The target was a bacterial phosphatidylethanolamine-binding protein, with the sequence: MEAMKISSPAFAHNQQIPSRYTCDGDDINPPLHIENIPAGTKSLALIVEDPDAPSGLWVHWLLWNIAPHQAEIGENSSPKEAMAGRNDFRRTAYGGPCPPSGSHRYIFRLFALDRLLPLAGGSSKQQLEAAMEGHVLGSAQLIGLYSRQ

The starting binder was a nanobody (VHH) of 124 residues, with the sequence: QVQLQESGGGLVQAGGSLRLSCAASGRTWSIRNMGWFRQAPGKEREFVAAIRLGNGSTYDADSVKGRFAISRDNAKNTVYLQMNSLKPEDTAVYYCAAMLGIGNPGAAEEYDYWGQGTQVTVSS

Computed backbone of the complex, before any changes:
Amino acid sequence: MEAMKISSPAFAHNQQIPSRYTCDGDDINPPLHIENIPAGTKSLALIVEDPDAPSGLWVHWLLWNIAPHQAEIGENSSPKEAMAGRNDFRRTAYGGPCPPSGSHRYIFRLFALDRLLPLAGGSSKQQLEAAMEGHVLGSAQLIGLYSRQ
Amino acid sequence: QVQLQESGGGLVQAGGSLRLSCAASGRTWSIRNMGWFRQAPGKEREFVAAIRLGNGSTYDADSVKGRFAISRDNAKNTVYLQMNSLKPEDTAVYYCAAMLGIGNPGAAEEYDYWGQGTQVTVSS
């Protein structure tokens, strides 16, 4: 049985995110591929965050109630039925890497859930994590790196 | 968490030039666009110019196109508005604004932080 996986055709795990998907380019989400979603999954959730930010953790994108058969998230798009949360840019849309110095990790954390979450759009990361508690069937992550020039 | 400080306003004769500065401090890595708006007495606030900090793209209102130029110095977290060929109708309070997300650079309601403004007065 293969573990759930999240990847991107735009960058490999632990490799540099192209500037197109960052504040130095178009600031749009990269394309993502999802494989081996666990049986019994009713929805997916995605948390994109920078643990290396000066303020500690910086939330770049929050999605939940992604359809359980979703194999792809295209660049500059959001799954139609998904709910989006409020990131640390005060927006629900993806905000790209913009490290003030050095190379930062950008972690795309994917969760398979046994239910849809009764959580309103615009909710925080903390609210999303609380709603997922006890409902995670599997998880995966993709790490991209970015430094500004 | 972002503070904006304008400077460089003042009194100038028609045909003259002035350069405004706006320094950002605080969580400056969160800023995507910075822009200038102005408000003359009895008029609504209007868009002047904006710049996308990441790639340097600029946007100008038609009323100032060819006369005003916005630029950036990302190392200093500062944007500038170079105002040339000034006219009496350019008299207004000029406000710097910062937008944390991608949006319409001309839409004042999409800007998250605002400076206190700096007066520009163009005499004939």

The site consisted mostly of loops. The target offered a nonpolar surface around P54, W58, F89 and P100, an acidic loop from C23 to D27, and a basic pair, R90 and R91. In the starting model, binder CDR1 lay against the nonpolar surface and reached the acidic loop through R32, while CDR3 met target D27, F89 and the basic pair. Residues are numbered sequentially along each chain, without an antibody numbering scheme.

All structures and effects on binding described here came from computational prediction, and none was measured in the laboratory. Each trial made one change to the best binder so far, called the reference, and was judged against it.

The first trial, G103E in CDR3, gave a large predicted gain. Neither the glycine nor the glutamate kept a steady contact with the target, and elsewhere binder R32 lost its packing against target D27, so the contacts did not explain the result. Replacing a flexible glycine may have restrained the loop, although this was only an inference. The variant became the reference.

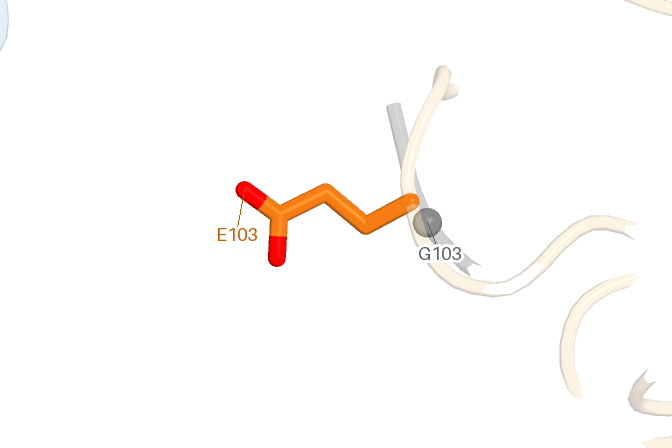
Close-up of G103E, with no target residue near enough to draw; in the close-ups, the old side chain is gray, the new one orange and target residues blue. In every panel, a dashed line is a polar contact in that particular model; only those that persist from model to model count as bonds in the text.

With D112Q, also in CDR3, the modelled interface deteriorated sharply. In the reference, the aspartate formed salt bridges with target R90 and R91, whereas the glutamine only grazed R90. The backbone hydrogen bond between binder E110 and target R91 also disappeared, and added packing by CDR1 did not compensate. Glutamine is polar but neutral, which suggested that the basic pair called for a negative charge here. D112 was retained.

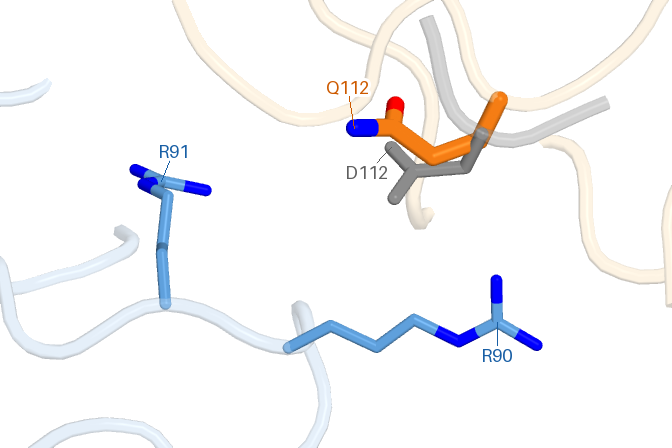
The D112Q change beside target R90 and R91.

I102T was predicted to be tolerated, leaving the design about level with the reference. Both side chains rested against target D27, and binder R32 regained its packing on that residue. Threonine shares the branched shape of isoleucine while being smaller and more polar, so a fully hydrophobic residue seemed unnecessary where CDR3 met the acidic loop. The change was not carried forward.

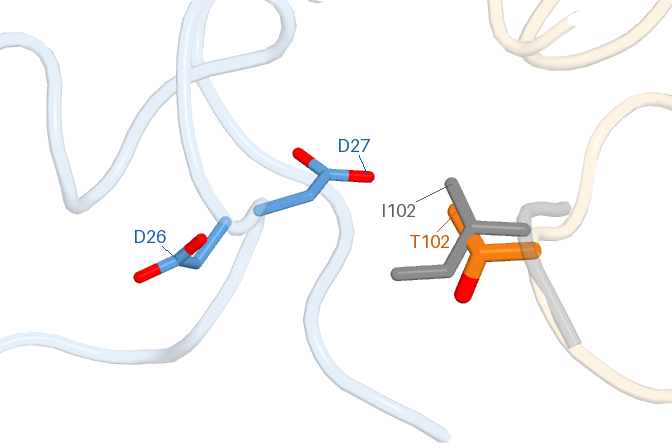
The I102T change with target D26 and D27.

In CDR1, S30I made no appreciable difference in silico. The serine had touched target W58, and the isoleucine extended to F89 as well. Binder R32 again recovered its packing against target D27, but binder R27 lost contact with target W58. The added nonpolar contact may therefore have been offset by the loss nearby, and the reference kept its serine.

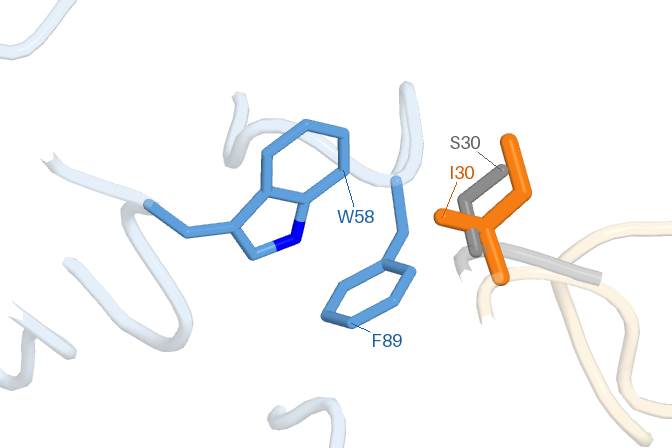
The S30I change with target W58 and F89.

R27H, in the same loop, was predicted to be advantageous. Histidine lay against target W58 as arginine had, while binder S30 gained contact with target F89 and binder R32 packed against target D27. A compact, largely neutral ring may have suited the tryptophan better than a long cationic chain, allowing the rest of CDR1 to settle closer. R27H joined G103E in the reference.

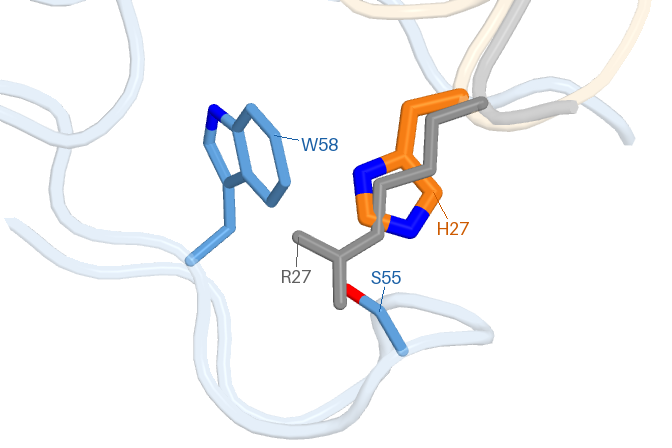
The R27H change with target S55 and W58.

The CDR2 change G54W left the design far less likely to bind, by the model. The glycine had been in glancing contact with target C23, D24 and R148, and the tryptophan variant could not be placed reliably on the target. There were thus no new contacts to interpret, but a bulky ring plausibly had no room so close to the target surface. The change was discarded.

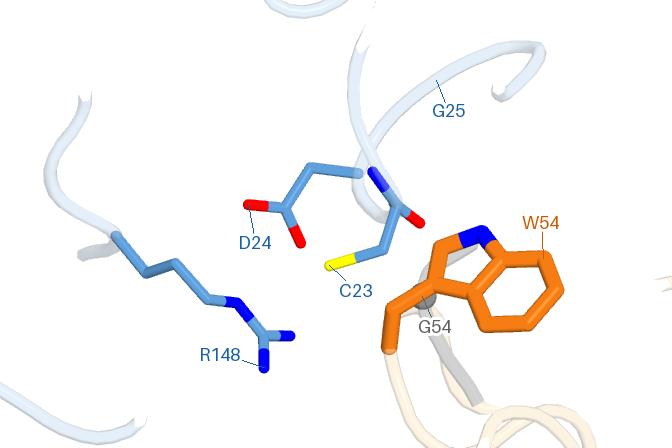
The G54W change with target C23, D24, G25 and R148.

R32P produced a large predicted loss. This CDR1 arginine had lain against target C23, D27 and F89, formed a salt bridge with D27 and donated a hydrogen bond to the backbone of target G96. With proline, no dependable binding arrangement emerged. Proline can supply neither polar interaction and also restricts the backbone, so either effect could have been responsible. The arginine stayed.

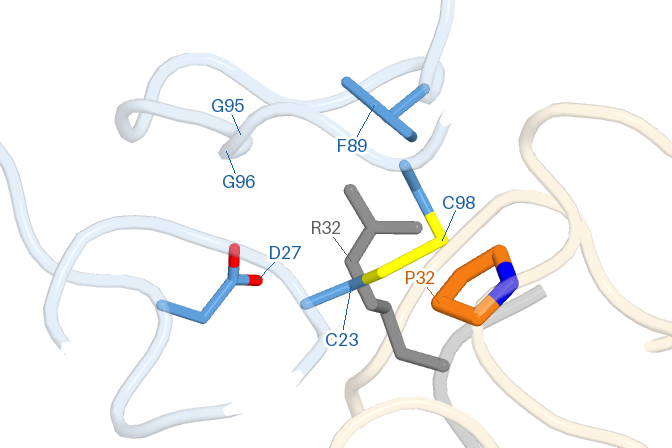
The R32P change among target C23, D27, F89, G95, G96 and C98.

R32I underperformed severely in silico and was also set aside. The position of the binder on the target was again uncertain. Isoleucine offers nonpolar surface without the backbone constraint of proline, so the result suggested that hydrophobic bulk could not replace the reach, charge and hydrogen bonding of arginine.

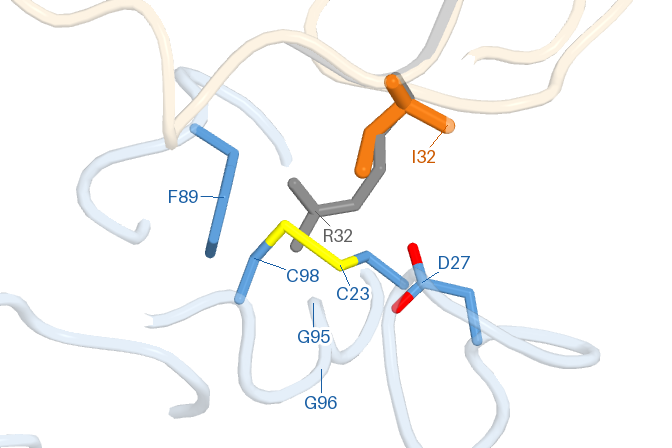
The R32I variant laid onto the earlier design's pose, with target C23, D27, F89, G95, G96 and C98.

R32N was predicted to be highly damaging, and it too yielded no trustworthy complex. Asparagine can donate hydrogen bonds, but it is short and uncharged. Taken together, the substitutions at this position implied that a long, cationic side chain was needed to engage target D27 and the G96 backbone at once. The reference was unchanged.

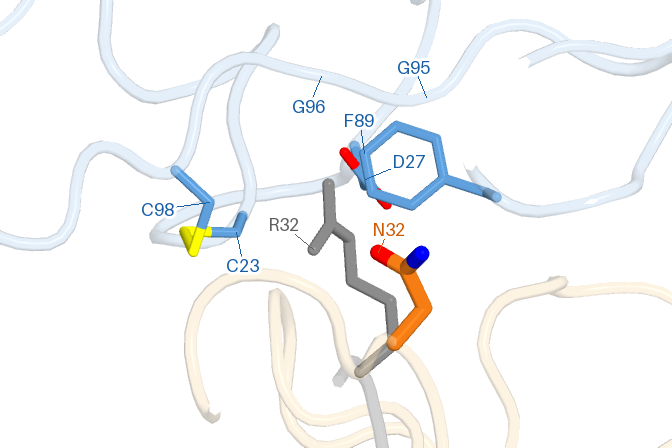
The R32N change among target C23, D27, F89, G95, G96 and C98.

Back in CDR2, G54L caused a steep predicted loss and was dropped. Where glycine had skimmed target C23, D24 and R148, leucine left the binder without a convincing placement. Since an aliphatic side chain fared much as the larger aromatic one had, the position probably either lacked space or depended on a backbone conformation that favors glycine.

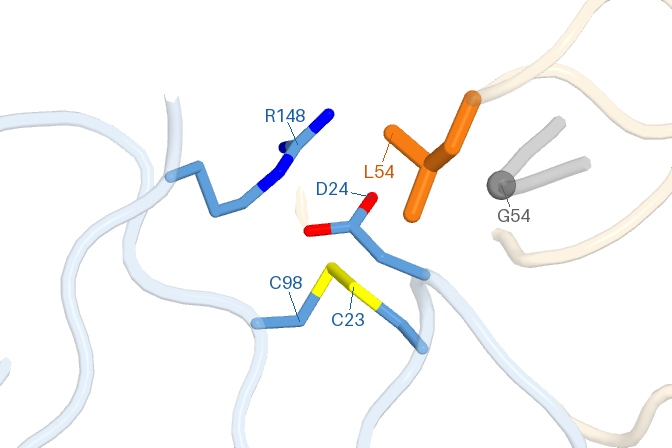
The G54L change with target C23, D24, C98 and R148.

With S30Q, the design was less likely to bind, according to the model. Serine in the reference touched both W58 and F89 of the target, whereas glutamine kept only W58, and binder W29 lost its contact with target S55. A salt bridge gained between binder D112 and target R90 did not make up the difference. Because isoleucine had been tolerated in an earlier reference, size alone seemed an unlikely cause; a long polar side chain may have fitted poorly beside the aromatic rings. S30 was kept.

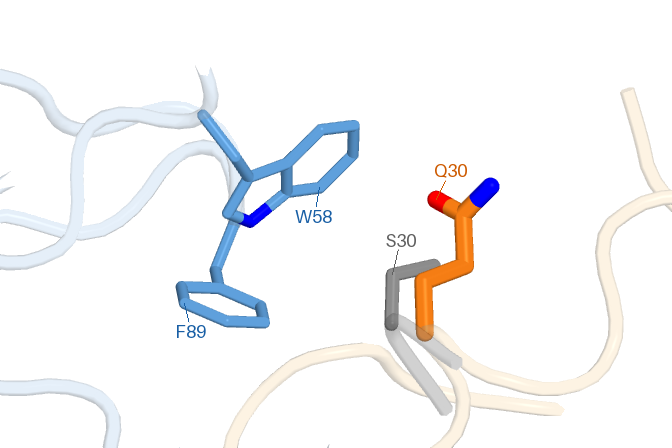
The S30Q change with target W58 and F89.

L100F, in CDR3, underperformed the reference by a wide margin in silico. The leucine had nestled against target F89 and R90, but the phenylalanine variant had no well-defined position on the target. Although both residues are hydrophobic, a larger, rigid ring may have been unable to occupy the same space. The change was not adopted.

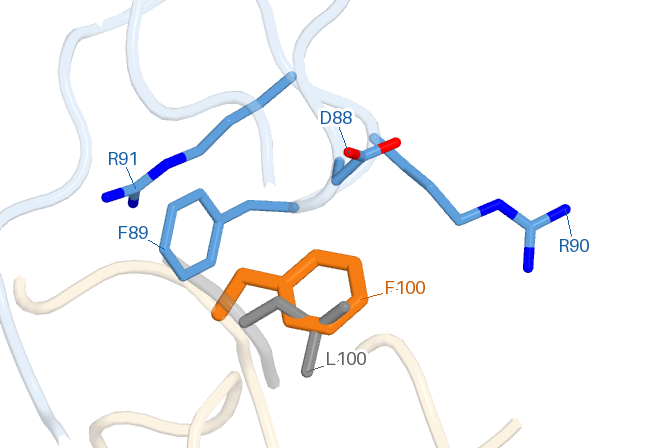
The L100F change with target D88, F89, R90 and R91.

The modelled interface improved with N55L. This CDR2 asparagine had only brushed target D24 and G25, whereas leucine packed against G25. A glycine leaves its backbone exposed, and a nonpolar side chain could plausibly cover that surface at a lower cost in lost hydration than an amide. N55L was carried forward alongside R27H/G103E.

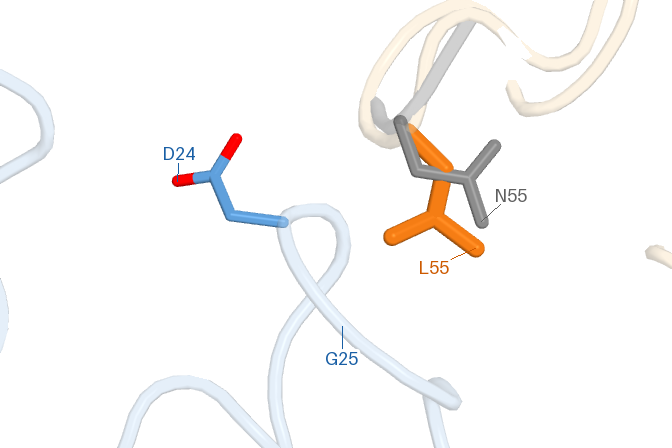
The N55L change with target D24 and G25.

L100I was predicted to be strongly damaging. Isoleucine still met target F89, but its other partner was R91 instead of R90. The backbone hydrogen bond between binder E110 and target R91 was lost, as were the contacts of binder H27 with target S55 and binder R32 with target F89. Leucine and isoleucine are the same size and differ in where they branch, so this result, with that for phenylalanine, pointed to a requirement for shape. Leucine remained in the reference.

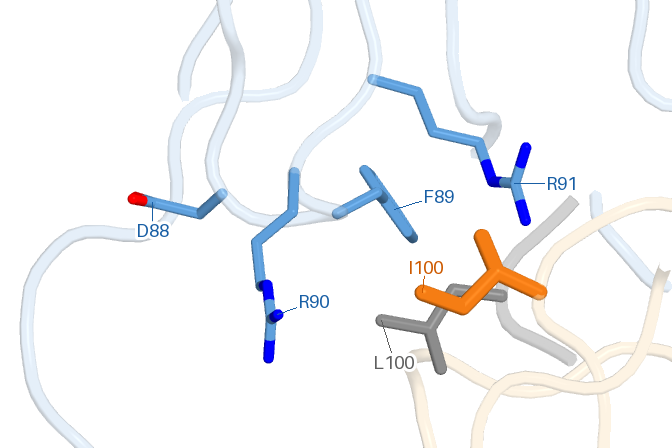
The L100I change with target D88, F89, R90 and R91.

H27R, a return to the starting residue, brought a predicted loss. In this reference the histidine lay against both S55 and W58 of the target, and arginine retained only W58. The comparison agreed with the earlier trial in the opposite direction and supported the inference that the compact ring fitted this surface better. Histidine was retained.

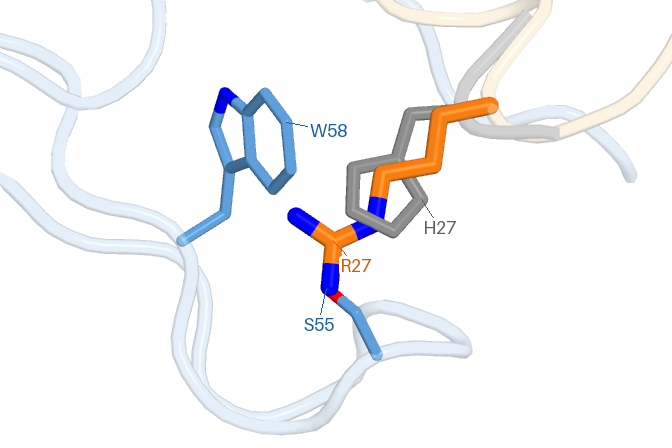
The H27R change with target S55 and W58.

I102T, repeated in the reference that now carried R27H/N55L/G103E, was again neutral in silico. Threonine preserved the contact with target D27, and no contacts shifted elsewhere. The same outcome in both backgrounds suggested that either branched residue could serve here, and isoleucine was left in place.

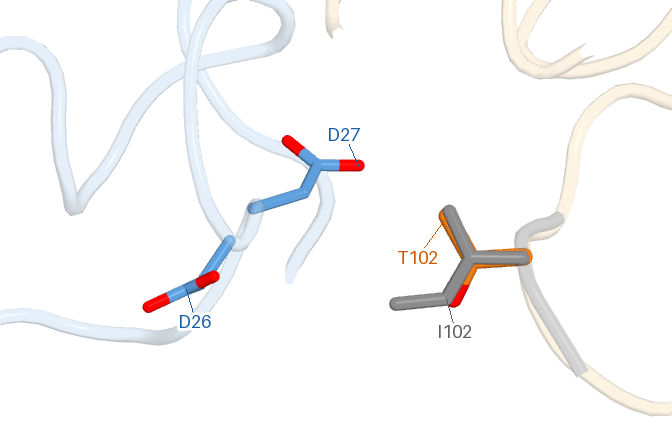
The I102T change in the later reference, with target D26 and D27.

With W29M in CDR1, the modelled interface deteriorated greatly. The tryptophan had spanned target P54, S55, W58 and P100, of which methionine reached only P100. Binder H27 also lost target S55, and the binder's framework residue K76 came close to target R148, an unfavorable pairing of positive charges. A narrow, flexible side chain apparently could not replace a broad indole against these proline and aromatic rings. The change was rejected.

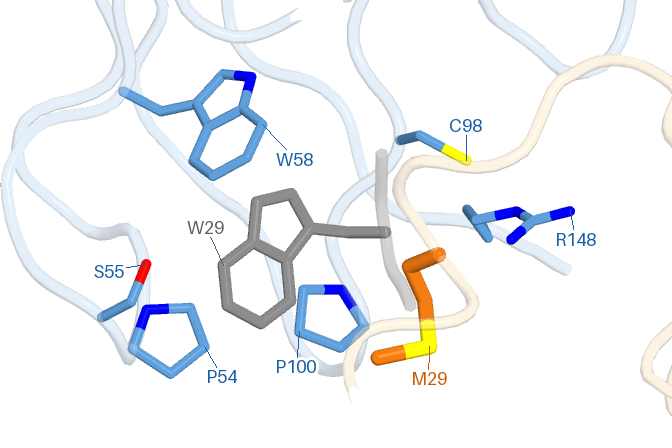
The W29M change with target P54, S55, W58, C98, P100 and R148.

N33Y outperformed the reference in silico and was adopted. Neither residue at this CDR1 position made a persistent contact with the target, so direct contacts offered no explanation. The tyrosine might have supported the binder's own loops, including the neighboring R32, but that remained conjecture.

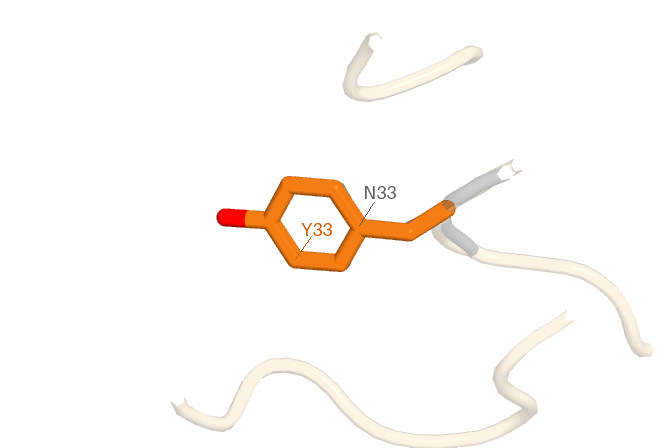
The N33Y change, with no target residue near enough to draw.

The best design overall carried R27H/N33Y/N55L/G103E. It was far more likely to bind than the starting nanobody, by the model, and its interface was predicted with confidence.

Its sequence was: QVQLQESGGGLVQAGGSLRLSCAASGHTWSIRYMGWFRQAPGKEREFVAAIRLGLGSTYDADSVKGRFAISRDNAKNTVYLQMNSLKPEDTAVYYCAAMLGIENPGAAEEYDYWGQGTQVTVSS

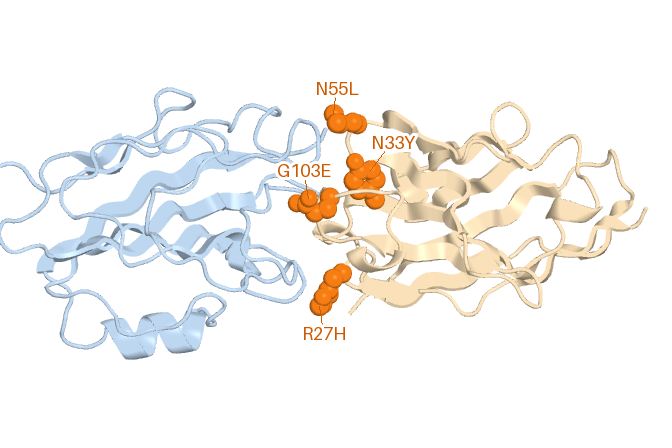
The whole final complex, with the target in pale blue, the binder in pale orange and the side chains that differ from the start as orange spheres.

Overall, the predictions favored a binder that matched each part of the site with its own chemistry. On the nonpolar surface, they favored the broad aromatic ring of binder W29, accompanied by histidine rather than arginine at position 27 and by serine or isoleucine rather than glutamine at position 30. Complementary charges appeared central, with binder R32 engaging target D27 and the G96 backbone, and binder D112 pairing with target R91 beside the backbone hydrogen bond from binder E110. Against target F89 and R90, the preferred shape at binder position 100 was that of leucine.

Along the acidic loop, the predictions favored glycine at binder position 54 and leucine at 55, which covered target G25 while binder R52 hydrogen-bonded to that residue's backbone. Binder position 102 accepted isoleucine or threonine, and the binder's E103 and Y33 were advantageous in the model without any steady target contact. The changes to avoid, on these predictions, were those that removed the charge at binder position 32 or 112, gave up the ring at 29, added bulk at 54 or altered the shape at 100.